The target is a Big-1 domain-containing protein from an Actinomycetes bacterium, and the sequence used here may be just one domain of it.

Target sequence: MLELLVALTLPFKAILHAPTHTPHVNTPWPISIRVTDRTGHPIRARLTMRLLLGGVPVGKVDNGRVYTFTGTWRERKGEEITFPAEGRGHRLTFEALVTARGRTVKLNYWVQPR

The site spans several strands and their neighbouring loops, mixing hydrophobic side chains, charged residues and glycines. The binder is an antibody Fv.

Starting design: VH: QVQLVQSGAEVKKPGSSVKVSCKASGYTFTYYALHWVRQAPGQGLEWMGWIAASYDKTQYNEKFKGRVTITADKSTSTAYMELSSLRSEDTAVYYCARFPDDGDYWGQGTTVTVSS VL: DIQMTQSPSSLSASVGDRVTITCKASQNIFIHVAWYQQKPGKAPKSLISSASNLQSGVPSRFSGSGSGTDFTLTISSLQPEDFATYFCQQDDGSYATFGQGTKVEIK

Antibody residues carry H: for the heavy chain or L: for the light chain, and target residues have no prefix. Numbering runs sequentially along each chain and follows no antibody scheme. All structures and outcomes here come from computer prediction, and nothing has been measured in a laboratory. Each mutant is built on, and compared with, the best design so far, called the reference.

The first mutation is L:D91W, in CDR-L3. The aspartate forms a salt bridge with R50, and its backbone hydrogen-bonds to the same arginine. Predicted binding is sharply reduced. The model can no longer place the antibody with any confidence, so there are no new contacts to interpret. Losing the negative charge and adding a bulky ring may both be to blame.

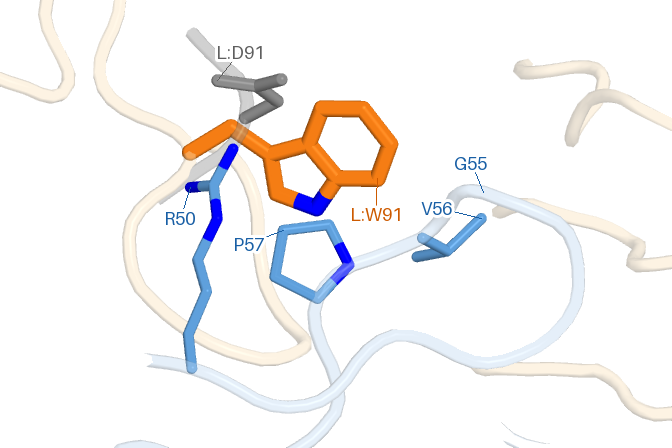
L:D91W is shown near R50, G55, V56 and P57, with the old side chain in gray, the new one in orange and target residues in blue. Here and below, any dashes link polar atoms that lie close in one sampled model; the text counts only contacts that most of the models share.

H:Y55I replaces a CDR-H2 tyrosine that rests against L53 and H90. This mutant ranks higher and becomes the reference. Isoleucine keeps both partners, while in the light chain L:S50 now meets L97 and L:S52 hydrogen-bonds to T104. A more compact side chain may let the whole Fv settle differently, which would account for gains so far from the mutation.

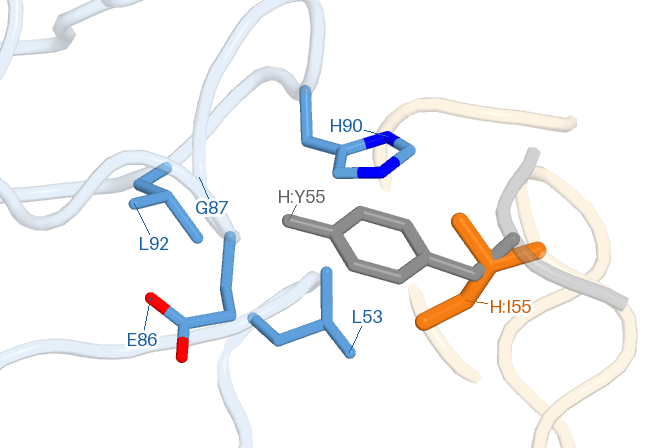
H:Y55I is shown with L53, H90 and L92 of the target.

Next comes H:Y31D + L:H32Y. The CDR-H1 tyrosine lies against R91, and the CDR-L1 histidine both packs against R50 and hydrogen-bonds to it. The modelled interaction gets much weaker. H:D31 only grazes G54, and L:Y32 contacts R50 and L97 without the hydrogen bond. Elsewhere L:I31 reaches T104, but L:N53 leaves that residue and H:D101 loses a salt bridge to K106. This mutant alone cannot tell us which mutation is responsible.

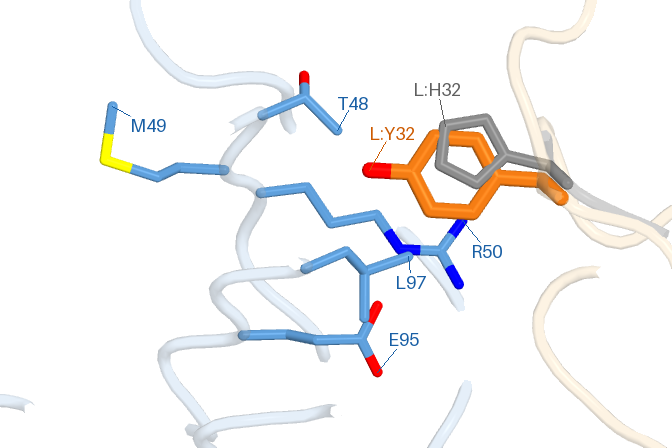
The L:H32Y mutation is shown with T48, R50, E95 and L97.

H:A52I + L:A96Y enlarges two alanines: the first, in CDR-H2, touches L53, and the second, in CDR-L3, has no steady target contact. The pair is predicted to strengthen binding, and both mutations enter the reference. H:I52 reaches V56 as well as L53, and L:Y96 brushes G55, V56 and P57, although L:S94 gives up its backbone hydrogen bond to P57. Fuller coverage of this hydrophobic stretch plausibly outweighs that loss, but the credit cannot yet be divided.

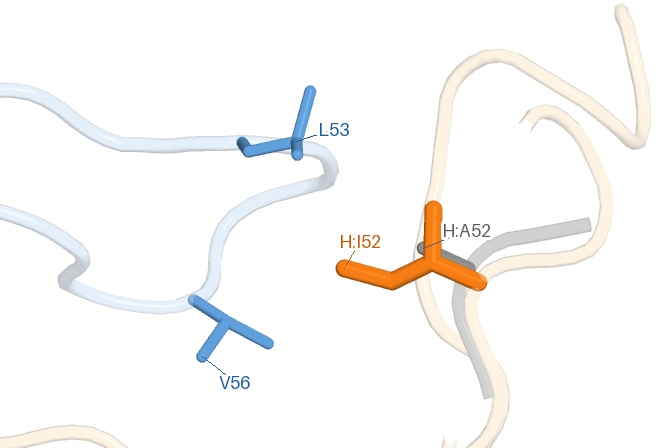
H:A52I is shown beside L53 and V56.

L:N53M alters a CDR-L2 asparagine that sits against T104 and hydrogen-bonds to its backbone. The mutant ranks lower. Methionine lies across T104 and K106, but its side chain cannot replace that hydrogen bond. Its neighbours also let go: L:S49 of K106, L:S50 of L97 and L:S52 of R103. This strand seems to need polar partners more than extra hydrophobic surface.

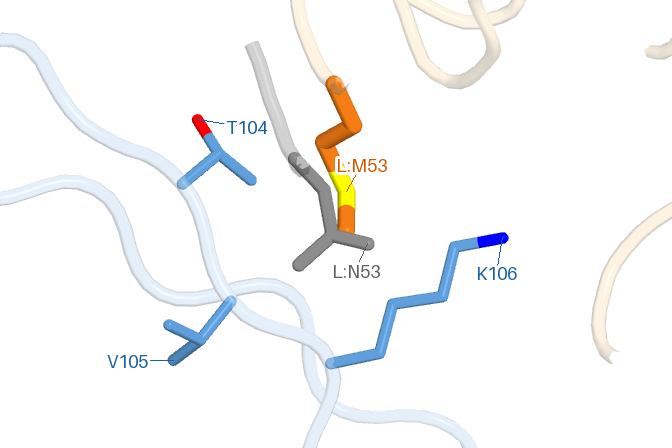
L:N53M is shown with T104, V105 and K106.

With H:Y31R, the tyrosine lying against R91 becomes an arginine. Predicted binding is essentially unchanged, and the reference stays. The new side chain puts a positive charge close to R91, which would normally be unfavourable. Perhaps these flexible side chains are exposed enough for water to screen the repulsion.

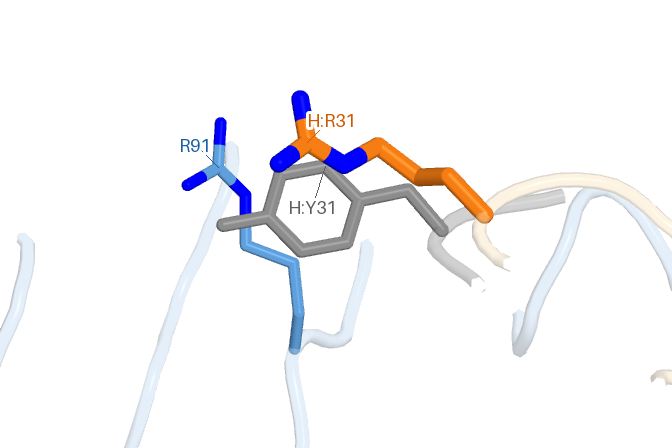
H:Y31R is shown next to R91.

H:Y31D + L:Y96A replaces the tyrosine on R91 together with the one that skims G55, V56 and P57. This mutant ranks far lower. H:D31 hardly reaches G54, L:A96 makes no lasting contact, and L:S52 loses its backbone hydrogen bond to R103. Either missing ring could be the cause, and testing one mutation by itself helps to tell them apart.

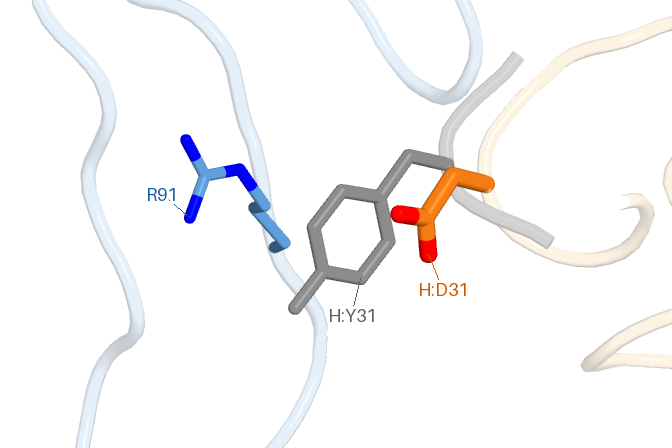
The H:Y31D half of the pair is shown with R91.

H:Y31D is now made alone, again removing the ring that lies against R91. The mutant ranks about level with the reference, which is kept. Aspartate just grazes G54 and forms no salt bridge with R91. Since tyrosine, arginine and aspartate all fare alike, this position appears to contribute little.

That points to L:Y96A as the main cause of the preceding drop, even though the tyrosine's contacts look light. It also casts suspicion on L:H32Y and its lost hydrogen bond to R50, although that pair was built on an earlier reference.

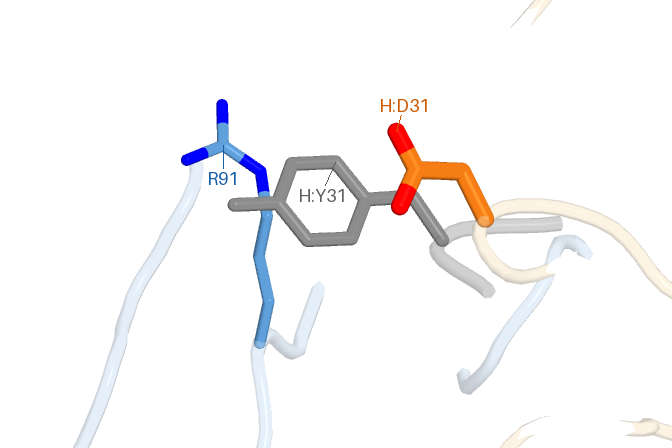
The single mutation H:Y31D is shown with R91.

H:W50R exchanges the CDR-H2 tryptophan that covers V56 for an arginine. The change is predicted to weaken binding. Arginine still contacts V56, and L:Y96 now presses on P57. The likely trouble is chemical, since a charged, flexible side chain is a poorer partner for valine than a flat aromatic face.

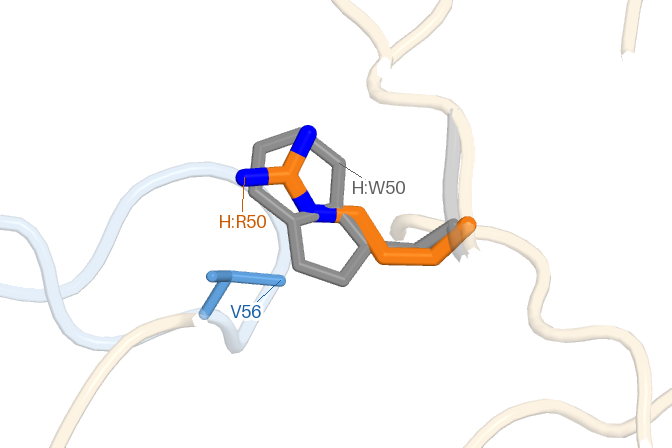
H:W50R is shown against V56.

In the light chain, L:S50Y replaces a CDR-L2 serine that contacts L97. Predicted binding is reduced. Tyrosine hydrogen-bonds to E95 and packs against E95, L97 and K106, and L:S94 regains its bond to P57. However, L:S49 loses its hydrogen bond to K106, and L:S52 loses those to R103 and the T104 backbone. The ring probably pushes the loop away from the strand, so a residue can gain contacts of its own while the interface suffers.

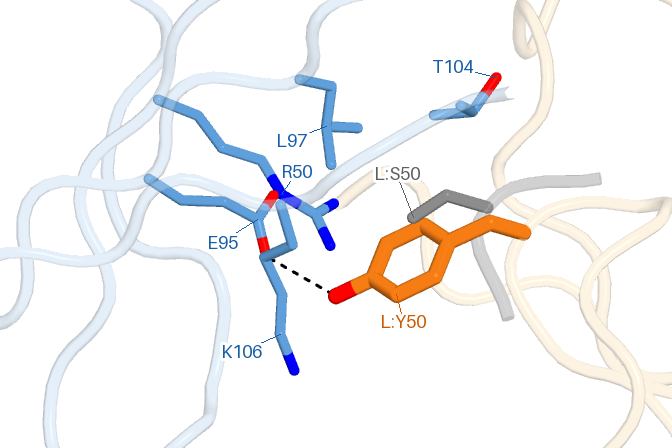
L:S50Y is shown among R50, E95, L97, T104 and K106.

H:A33L alters a CDR-H1 alanine whose backbone hydrogen-bonds to the backbone of G54. The modelled interaction becomes far weaker. The hydrogen bond survives, and leucine adds packing against G54, G55 and V56, so the contacts do not explain the drop. One possibility is that backbones this close together leave little room for a large side chain.

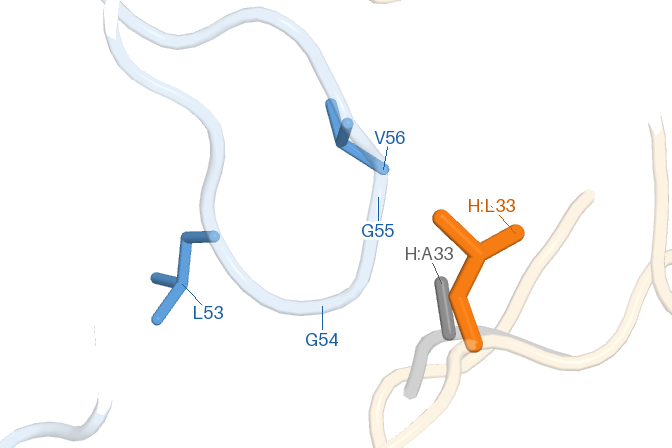
H:A33L is shown with L53, G54, G55 and V56.

L:G93T gives a side chain to a CDR-L3 glycine that only just reaches P57. The mutant ranks higher, and the mutation is carried into the reference. Threonine touches P57 no more firmly, but CDR-L1 shifts: L:F30 moves from T48 and V66 to K60 and G64, while L:I31 picks up T48. The benefit may be indirect, with threonine restricting a loop that glycine leaves flexible.

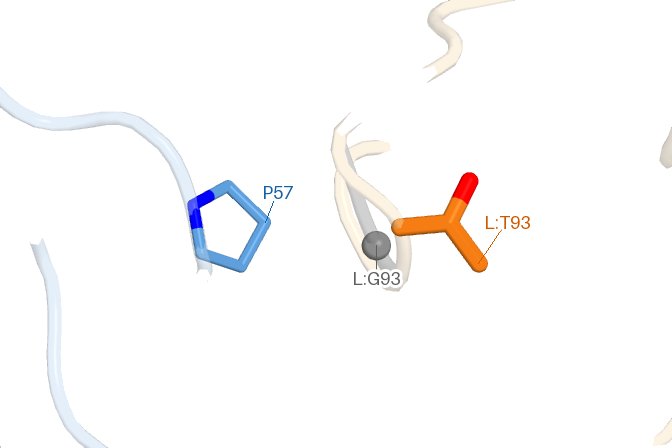
L:G93T is shown near P57.

H:W50Y + H:I55T changes the tryptophan on V56 and the isoleucine that, in this reference, only skims L53 and H90. Predicted binding is about the same, so neither mutation is kept. H:Y50 still covers V56, and H:T55 retains a faint contact with H90. Unless the two effects cancel, another aromatic ring can serve at H:50, and a small branched residue suffices at H:55.

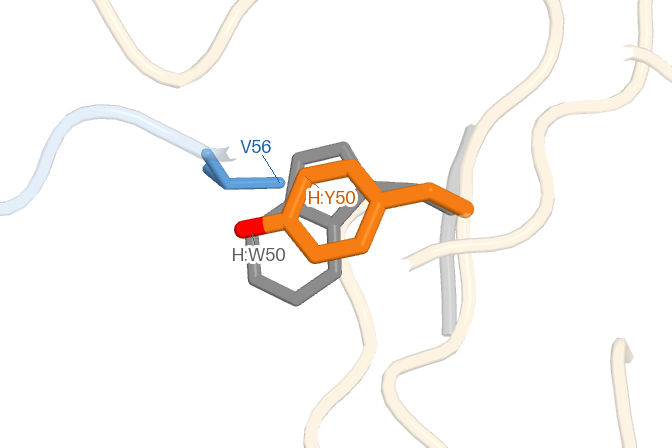
The H:W50Y mutation is shown against V56.

H:Y31D + L:D91N replaces the tyrosine on R91 and the aspartate that pairs with R50. This combination is predicted to weaken binding. H:D31 again barely meets G54, while L:N91 keeps the backbone hydrogen bond to R50 but loses the salt bridge. L:F30 returns to T48 from K60 and G64, displacing the contact made by L:I31. H:I55 gains packing on L53, and H:D101 a salt bridge to K106.

Because H:Y31D alone made little difference earlier, L:D91N is the likelier cause. Asparagine is nearly the same size as aspartate, which suggests that the charge itself matters.

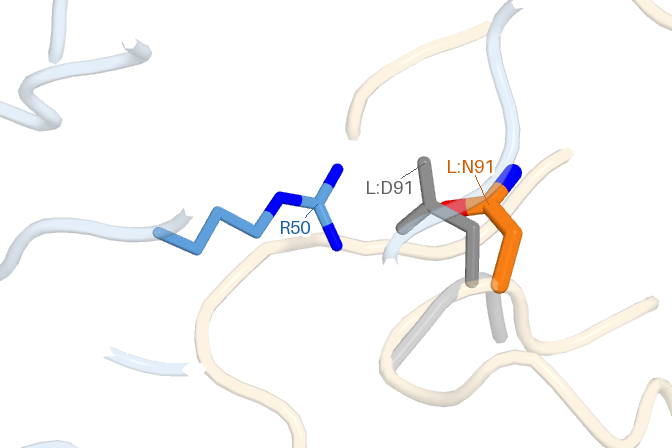
The L:D91N mutation is shown with R50.

L:T93I swaps the threonine at the edge of P57 for a larger, nonpolar residue that is likewise branched. The mutant ranks lower. Isoleucine packs against P57, G59 and K60, while L:I31 loses T48. Threonine thus outranks both glycine and isoleucine, perhaps because it shapes the loop without pressing into the target.

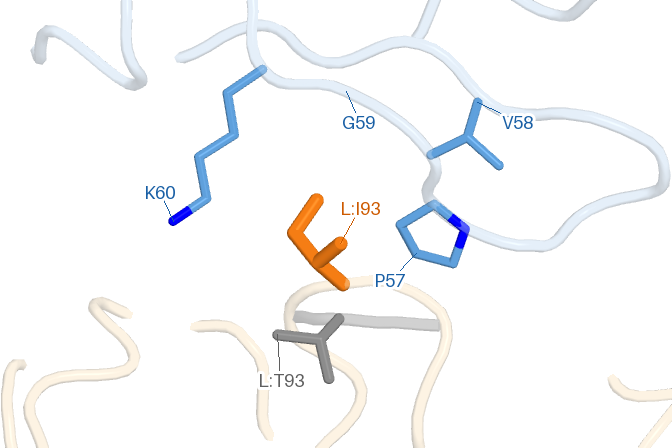
L:T93I is shown with P57, V58, G59 and K60.

The best design overall carries H:A52I + H:Y55I + L:G93T + L:A96Y. It ranks far higher than the starting antibody, and its interface is predicted with confidence.

Final design: VH: QVQLVQSGAEVKKPGSSVKVSCKASGYTFTYYALHWVRQAPGQGLEWMGWIIASIDKTQYNEKFKGRVTITADKSTSTAYMELSSLRSEDTAVYYCARFPDDGDYWGQGTTVTVSS VL: DIQMTQSPSSLSASVGDRVTITCKASQNIFIHVAWYQQKPGKAPKSLISSASNLQSGVPSRFSGSGSGTDFTLTISSLQPEDFATYFCQQDDTSYYTFGQGTKVEIK

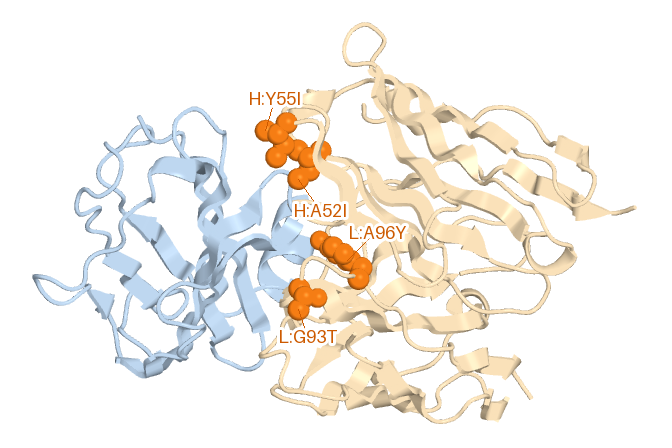
The final complex is shown with the target in pale blue, the binder in pale orange and the side chains that differ from the start as orange spheres.

For this target, the predictions favor hydrophobic cover over the stretch from L53 to P57: an aromatic ring at H:50, isoleucine at H:52 (tested only in a pair) and tyrosine at L:96. They favor alanine at H:33, where the backbone meets G54. The charged part of the site is best served by aspartate at L:91 and probably histidine at L:32, both engaging R50. L:D92 also pairs with K60, though it was never varied.

Along R103 to K106, the predictions favor the small polar residues of L:S49, L:S50, L:S52 and L:N53, which together maintain the hydrogen bonds to that strand. Modest branched side chains suit H:55 and L:93, with threonine preferred at the latter, while H:31 accepts aromatic, positive or negative residues.

The changes to avoid are removing the charge at L:91, putting arginine against V56, stripping the ring from L:96, replacing L:N53 with a nonpolar residue, and adding bulk at H:33 or L:50 or going beyond threonine at L:93. Extra contacts at a mutated residue are no guarantee of better predicted binding, so check what its neighbours lose as well.